Client: The target is glucose-inhibited division protein B from Gammaproteobacteria, possibly just one domain of it.

Target sequence: MKAWTSGLLVLALLGCGDQAPREAPLQMLVADPGSFDGQRVATQGVVRHFEAPLHYWIEDAALNRVELFPREAAAPLLGREVRVVGTFRYAPGVGRSLSLETIRPLAAE

Starting minibinder: SYEELVFEAVESGDVELVFKVFNILDAYSRKGILDPETAEEVFQLFLFFFIKNGLENAPQYKKAKEQILKAREALAQ

Folding the sequences together gives this model.
Amino acid sequence: MKAWTSGLLVLALLGCGDQAPREAPLQMLVADPGSFDGQRVATQGVVRHFEAPLHYWIEDAALNRVELFPREAAAPLLGREVRVVGTFRYAPGVGRSLSLETIRPLAAE
Amino acid sequence: SYEELVFEAVESGDVELVFKVFNILDAYSRKGILDPETAEEVFQLFLFFFIKNGLENAPQYKKAKEQILKAREALAQ
Repeated sequence: MKAWTSGLLVLALLGCGDQAPREAPLQMLVADPGSFDGQRVATQGVVRHFEAPLHYWIEDAALNRVELFPREAAAPLLGREVRVVGTFRYAPGVGRSLSLETIRPLAAE
Repeated sequence: SYEELVFEAVESGDVELVFKVFNILDAYSRKGILDPETAEEVFQLFLFFFIKNGLENAPQYKKAKEQILKAREALAQ
């Protein structure tokens, strides 16, 4: 994508690959997941898990949830409030997930 | 245990069975039969099932969230 036409400002406007992720609270990702499907998003929540079946998710106080992958990236942060960035995916009947690029604890006590 | 019952129902993939078991356990929880720790666990399993199977429009989805929040509130006391 970066190798195409030399329209100077146009290349910058058409989005170099290092753009800021789309900020969205979990409520928005749950309410309108289709509009975020396939996009790089940033969000926050508390990491939870269930062991059978083993899966990790982030949630807010209203239990809006997005599953986190890979499990190995989420597991060390279990129980922590985190900021996450990653590729959001949604499919009806499969749910909402985020393929983690970064996961960091929020600065909290 | 209730946790094993719900896990078996969810694992079966039988939506009608899951709803029947849900309605029974929702009623039990409202009667105080489930301790809060058990209620949180079983209703989290139901919530996971509803999300994965596209059942978020069912009234049981909202009820599962209510039961989880109620259980967490009781456990915080």

What is the site like?

Consultant: It is mostly strands, with adjoining loops. The target presents the rings of Phe50, His55 and Trp57, an exposed Leu63, and the charges of Arg48, Glu59, Arg65, Glu67 and Arg96. The binder meets them mainly with its third and fourth helices. All structures and outcomes here are computed, not measured. Each mutant is compared with the template, the best design so far.

Client: Take Glu41Trp, Phe48Leu and Arg72Trp. Binder Glu41 rests on target Phe50, and binder Phe48 on target Pro53 and His55. Binder Arg72 pairs with target Glu59, near the target's Arg48 and Arg65. Mutant and template bind about equally: true or false?

Consultant: False; predicted binding is far worse. No reliable pose emerges, so the three replacements cannot be judged separately.

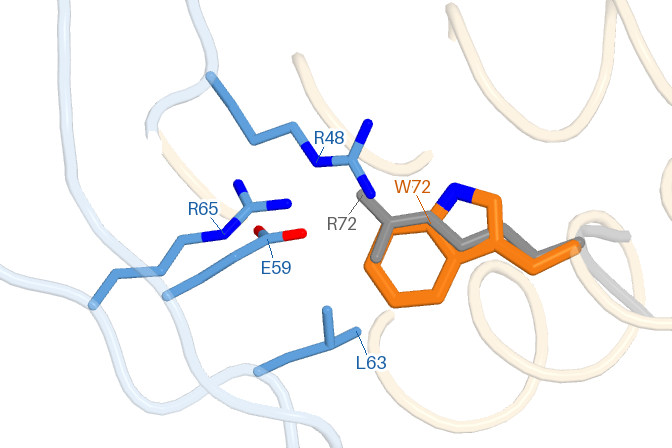
Arg72Trp superposed on the template's pose near target Arg48, Glu59, Leu63 and Arg65, with the old side chain gray, the new orange and the target's residues blue. Here and below, any dashes link polar atoms that lie close in one sampled model; the text goes by what most predictions agree on, which may be fewer bonds.

Client: Consider Leu47Ala, Phe48Met and Lys52Phe. Binder Leu47 lies against target Arg65, and Phe48 against target Pro53 and His55. Binder Lys52 forms a salt bridge with target Glu67 and a hydrogen bond to the backbone of target Val94. Is the effect positive, negative or null?

Consultant: Strongly negative, in the prediction, with no dependable placement. Phenylalanine can make neither of lysine's side-chain bonds, which may contribute.

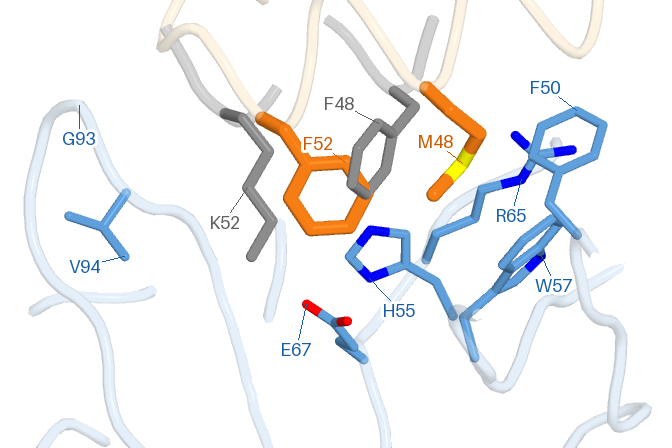
Lys52Phe and Phe48Met with target His55, Trp57, Glu67 and Val94.

Client: Summarise the consequence of Arg72Glu alone, at the binder residue paired with target Glu59.

Consultant: Greatly reduced predicted binding, and the pose becomes uncertain. Glutamate might seem suited to the target's nearby arginines, but the pairing with Glu59 apparently matters more, and reversing the charge would turn it into repulsion.

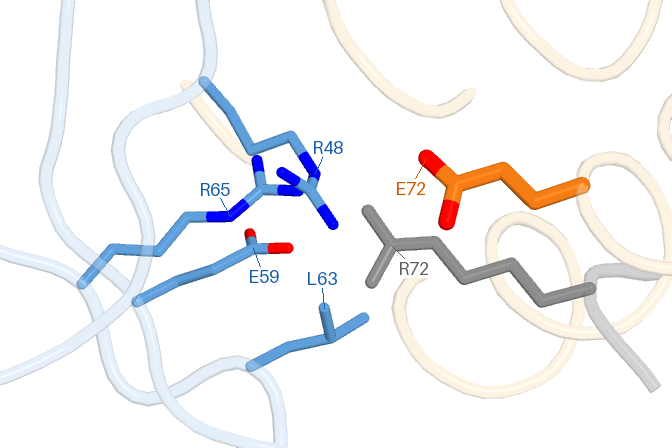
Arg72Glu with target Arg48, Glu59, Leu63 and Arg65.

Client: Which way does affinity move with Glu41Leu, Leu47Tyr and Asn53Lys? The old residues meet target Phe50, Arg65 and, faintly, Gly93, respectively.

Consultant: Downward, as modelled. Binder Leu41 and Lys53 keep the same neighbours, while Tyr47 keeps target Arg65 and adds contact and a backbone hydrogen bond with target Leu63. These contacts don't explain the decline.

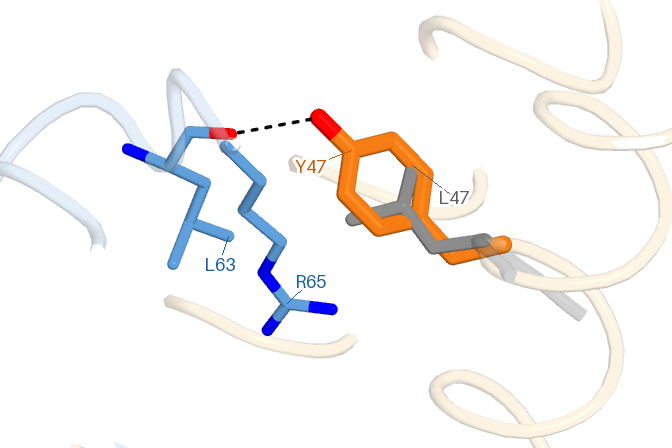
Leu47Tyr with target Leu63 and Arg65.

Client: Binder Gln44 sits against target Phe50 and Trp57. Gln44Glu binds about as well as the template: true or false?

Consultant: False; it is predicted to bind better, and becomes the template. Glutamate has nearly the same shape, so it keeps both ring contacts, and it adds a salt bridge with target Arg65. That pairing is the likely gain.

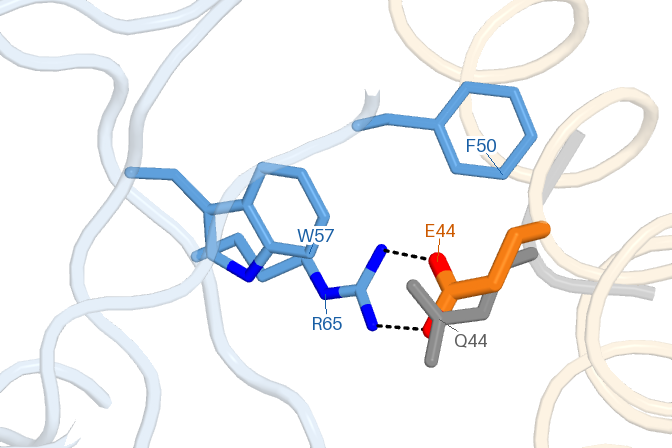
Gln44Glu with target Phe50, Trp57 and Arg65.

Client: Phe48Met and Ile68Val alter the binder's contact with target Pro53 and His55, and one with target Leu63. Positive, negative or null?

Consultant: Negative for predicted affinity. Both new residues keep their partners. A flexible methionine may fit less snugly than a ring, and valine offers less surface, but either could be responsible.

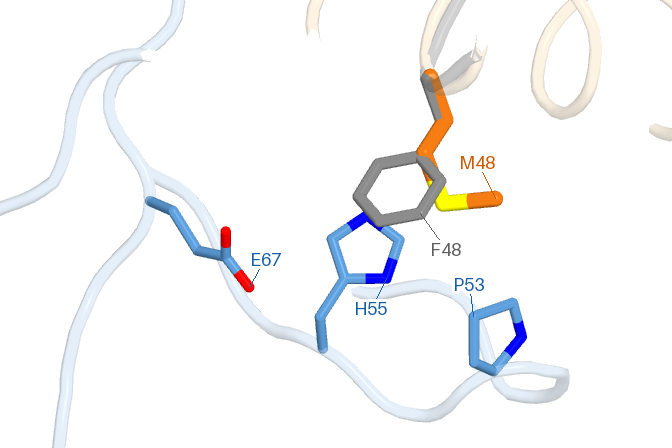
Phe48Met with target Pro53, His55 and Glu67.

Client: Summarise Phe48Tyr, at that same contact with target Pro53 and His55.

Consultant: Essentially unaltered predicted binding, so the template keeps phenylalanine. Tyrosine meets the same two residues, suggesting that the ring does the work and the hydroxyl is merely tolerated.

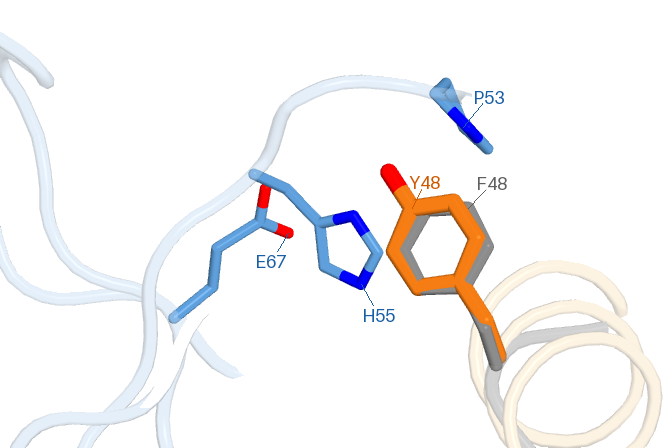
Phe48Tyr with target Pro53, His55 and Glu67.

Client: Binder Lys65 leans on target Leu63. Where does affinity go with Lys65Ser?

Consultant: Downward, by prediction. Serine hardly reaches that leucine. Lysine's long hydrocarbon stem probably serves as a nonpolar cover for it.

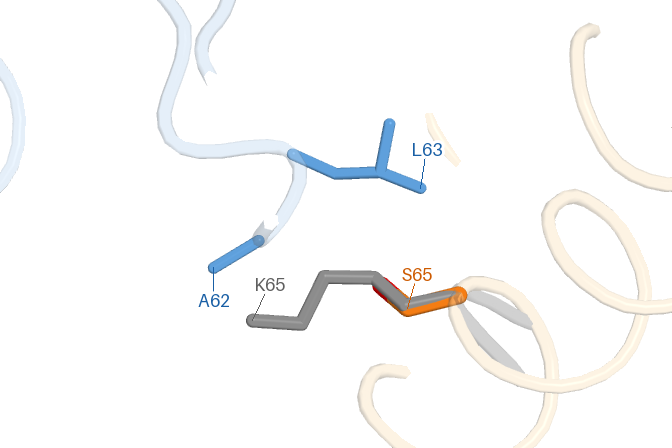
Lys65Ser with target Ala62 and Leu63.

Client: Now Glu44Gln, Phe48Leu and Ile51Arg. Binder Glu44 meets target Phe50, Trp57 and Arg65; binder Phe48 meets target Pro53 and His55; binder Ile51 grazes target Arg65, Gly95 and Arg96. Binding stays about equal: true or false?

Consultant: False; it is predicted to be much worse, with no trustworthy pose. The mutant gives up a useful acid and a ring, and puts a positive charge near two target arginines. All three may contribute.

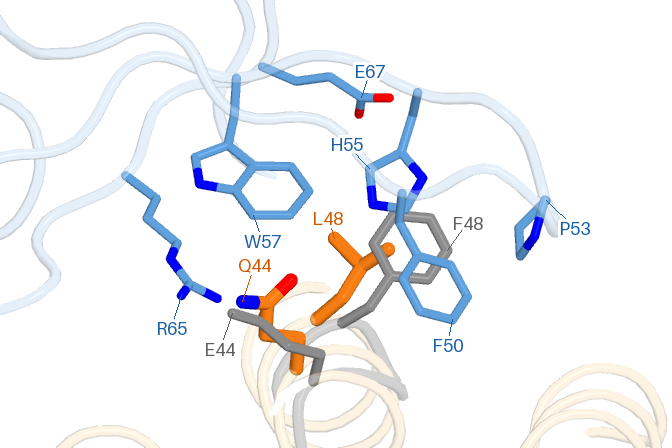
Glu44Gln and Phe48Leu with target Phe50, Pro53, His55, Trp57 and Arg65.

Client: What about Glu44Met with Leu69Ile? Binder Glu44 pairs with target Arg65 beside the rings, and binder Leu69 contacts target Leu63. Positive, negative or null?

Consultant: Heavily negative, as computed. Methionine keeps target Phe50 and Trp57 but loses the salt bridge, and isoleucine only brushes target Ala61 and Leu63. Binder Ile51 settles against target Arg65, evidently without compensating. The lost charge pair and looser leucine contact are both plausible causes.

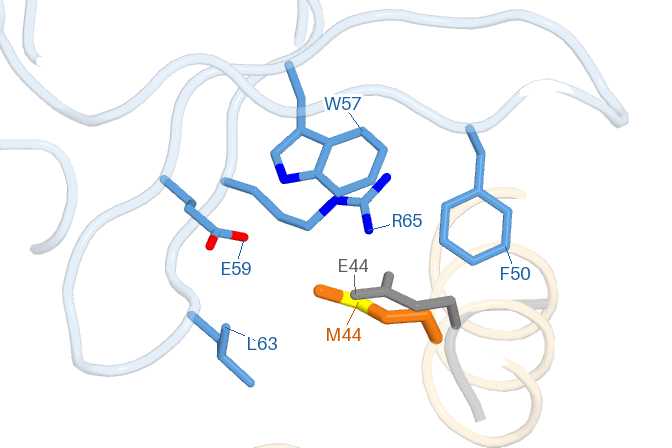
Glu44Met with target Phe50, Trp57 and Arg65.

Client: Summarise Phe48Lys with Lys65Arg, replacing the binder's ring on target Pro53 and His55 and its lysine on target Leu63.

Consultant: Sharply reduced predicted binding. Binder Lys48 keeps target His55 and pairs with target Glu67, while binder Lys52 loses its bonds to that glutamate and the Val94 backbone. Binder Arg65 trades target Leu63 for a hydrogen bond to target Ala62's backbone, and binder Glu44 leaves target Phe50. The new bonds seem to come at the expense of better contacts.

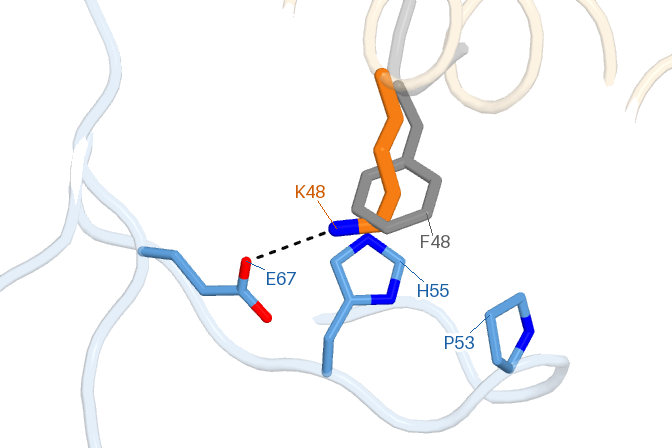
Phe48Lys with target Pro53, His55 and Glu67.

Client: Which way does Lys52Asn take affinity? The binder's lysine engages target Glu67 and Val94.

Consultant: Down, in the model. Asparagine is short and neutral, and the salt bridge disappears. A hydrogen bond between its backbone and target Val94's, and another from binder Lys65 to target Ala62's backbone, do not make up for it. Reach and charge both look useful here.

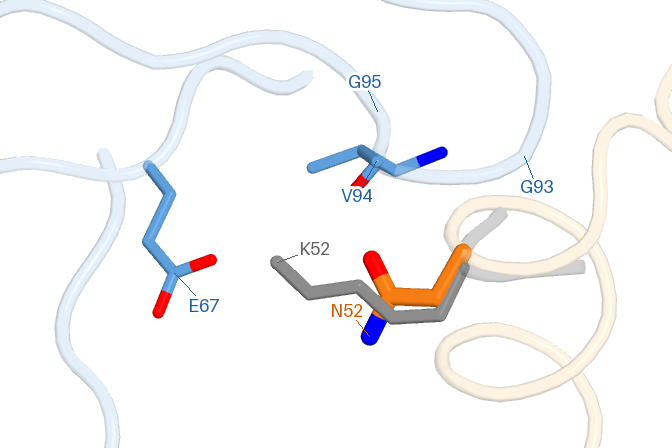
Lys52Asn with target Glu67, Gly93, Val94 and Gly95.

Client: Lys52Gln replaces that same lysine, and Glu56Phe replaces the binder's salt-bridge partner for target Arg96. Together they bind about like the template: true or false?

Consultant: False; the prediction is far worse. Gln52 only skims target Glu67 and residues 93 to 95, and Phe56 lies against target Arg96 without balancing its charge. Losing both salt bridges probably explains the drop.

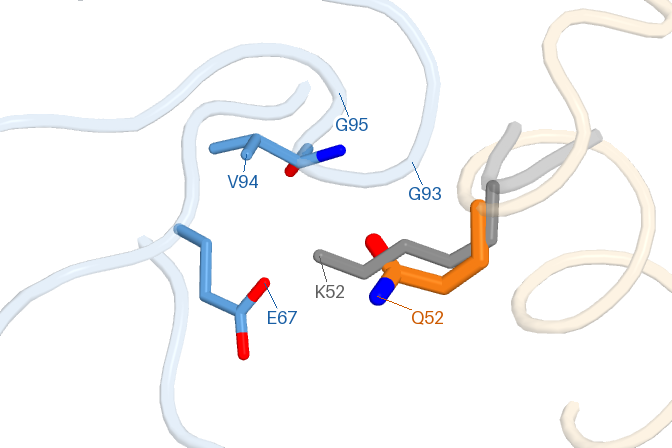
Lys52Gln with target Glu67, Gly93, Val94 and Gly95.

Client: Take Glu44Gln, Lys65Met and Arg72Trp, whose old residues meet target Arg65 and the neighbouring rings, Leu63, and Glu59, respectively. Positive, negative or null?

Consultant: Very negative, as predicted, and no convincing complex forms. Neither replacement at 44 or 72 can keep its salt bridge, a likely cause. Methionine's own effect remains unknown.

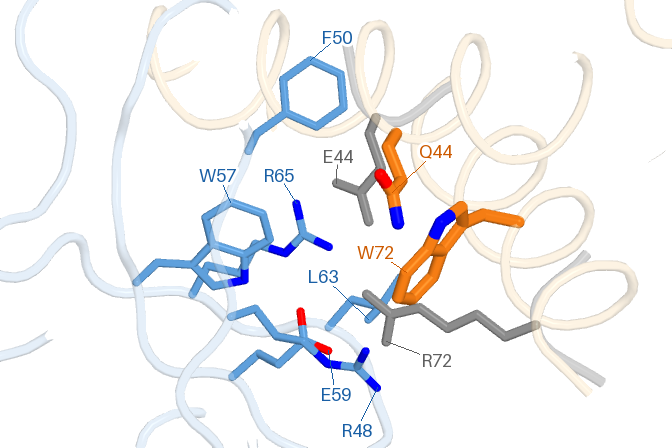
Arg72Trp and Glu44Gln superposed on the template's pose near target Arg48, Phe50, Trp57, Glu59 and Arg65.

Client: Summarise Phe7Arg with Glu41Lys. Binder Phe7, in the first helix, touches target Ala52, and binder Glu41 touches target Phe50.

Consultant: Enhanced predicted binding, and this becomes the template. Arg7 hydrogen-bonds to target Ala52's backbone, which a phenyl ring cannot do, while Lys41 keeps target Phe50. The new bond may help, as may a positive charge near that ring; the two replacements share the credit.

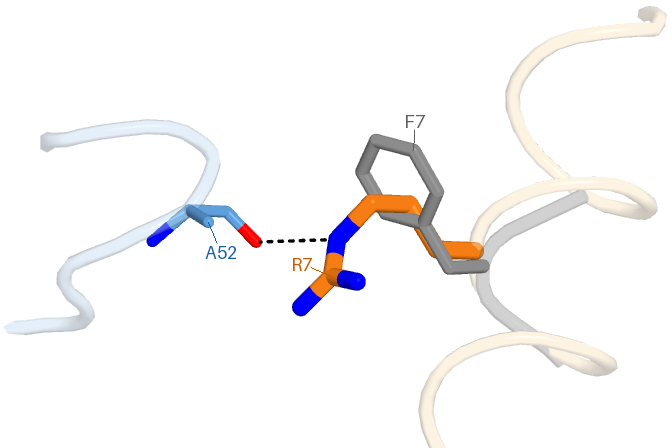
Phe7Arg with target Ala52.

Client: Where does affinity go with Glu8Lys, Glu40Tyr and Leu47Ala? Binder Glu8 has no lasting target contact, Glu40 pairs with target Arg48, and Leu47 rests on target Arg65.

Consultant: Upward, by prediction, so all three enter the template. Neither Lys8 nor Tyr40 holds a steady target contact, and Ala47 scarcely reaches target Arg65, so the contacts don't explain the gain. It does suggest that Leu47Ala was not by itself what undid the earlier mutant containing it.

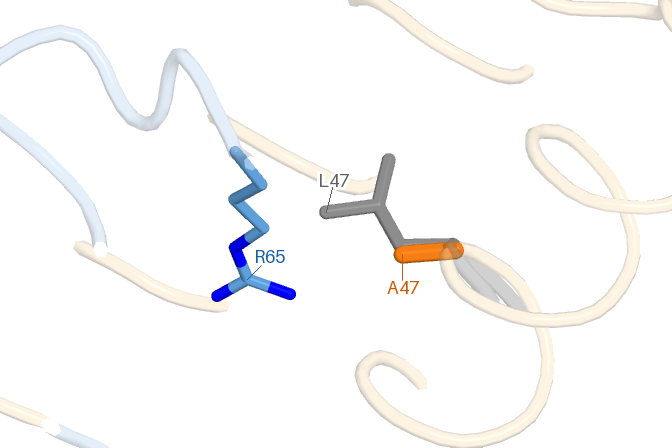
Leu47Ala with target Arg65.

Client: Arg7Leu replaces the binder's hydrogen-bond donor to target Ala52, and Ile51Val a residue lightly touching target Arg65, Gly95 and Arg96. Binding is about equal: true or false?

Consultant: False; it is predicted to weaken. Leu7 loses the hydrogen bond and just grazes target Ala52, while Val51 retains only a faint touch on target Gly95. This fits a role for the arginine without isolating it.

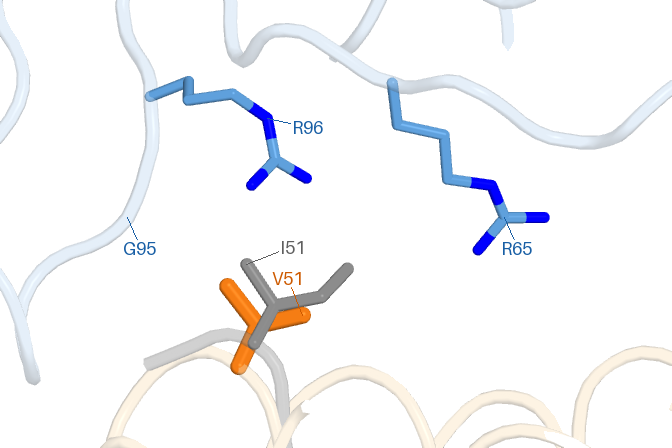
Ile51Val with target Arg65, Gly95 and Arg96.

Client: Consider Phe48Gln, Pro59Lys and Glu73Lys. Of these binder residues, only Phe48 has steady target contacts, with Pro53 and His55. Positive, negative or null?

Consultant: Negative, as modelled. Gln48 touches and hydrogen-bonds to target His55 but loses Pro53, and neither new lysine finds a lasting partner. Binder Lys41 also slips off target Phe50, and binder Lys52 stops resting against target Val94. The missing ring is the likeliest cause, though not isolated.

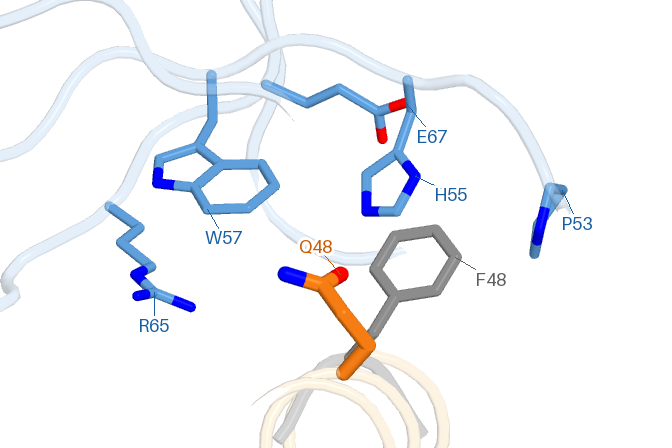
Phe48Gln with target Pro53, His55 and Trp57.

Client: Summarise Phe48Ser alone, again replacing the ring on target Pro53 and His55.

Consultant: Reduced predicted binding. Serine makes only slight contact with target His55. Binder Arg7 loses its hydrogen bond to target Ala52, and binder Lys52 its close fit against target Val94, so the ring may also steady the contacts around it.

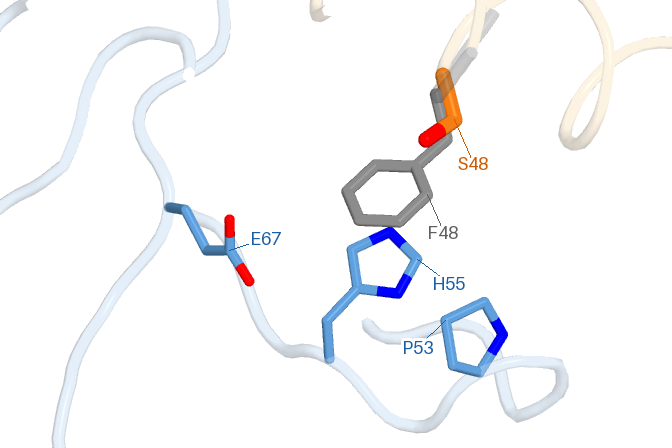
Phe48Ser with target Pro53, His55 and Glu67.

Client: Which design comes out best?

Consultant: The template carrying Phe7Arg, Glu8Lys, Glu40Tyr, Glu41Lys, Gln44Glu and Leu47Ala. It is predicted to bind far better than the start, with a confidently modelled interface.

Final sequence: SYEELVRKAVESGDVELVFKVFNILDAYSRKGILDPETAYKVFELFAFFFIKNGLENAPQYKKAKEQILKAREALAQ

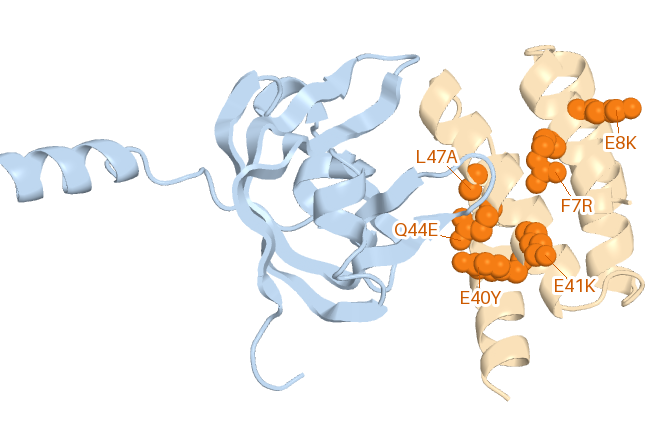
The whole final complex, with the target pale blue, the binder pale orange and the side chains that differ from the start as orange spheres.

Client: What does this target want from a binder?

Consultant: The predictions favor matched charges around a few nonpolar contacts. Single replacements support binder Glu44 for target Arg65, Lys52 for target Glu67 and the Val94 backbone, and Arg72 for target Glu59. They also support an aromatic ring, phenylalanine or tyrosine, at binder position 48 against target Pro53 and His55, and a long side chain such as lysine at binder position 65 over target Leu63.

With less direct evidence, they favor binder Arg7 for target Ala52's backbone, Lys41 and Leu45 on target Phe50, Glu56 for target Arg96, and Ile68 and Leu69 on target Leu63. Binder position 47 can be small, and the salt bridge from position 40 appears dispensable.

They argue against neutralising the binder's charges at 44 and 52, reversing the one at 72, removing the ring at 48, or shortening the side chains around target Leu63. A new hydrogen bond or salt bridge is not enough in itself, especially when it displaces an established contact.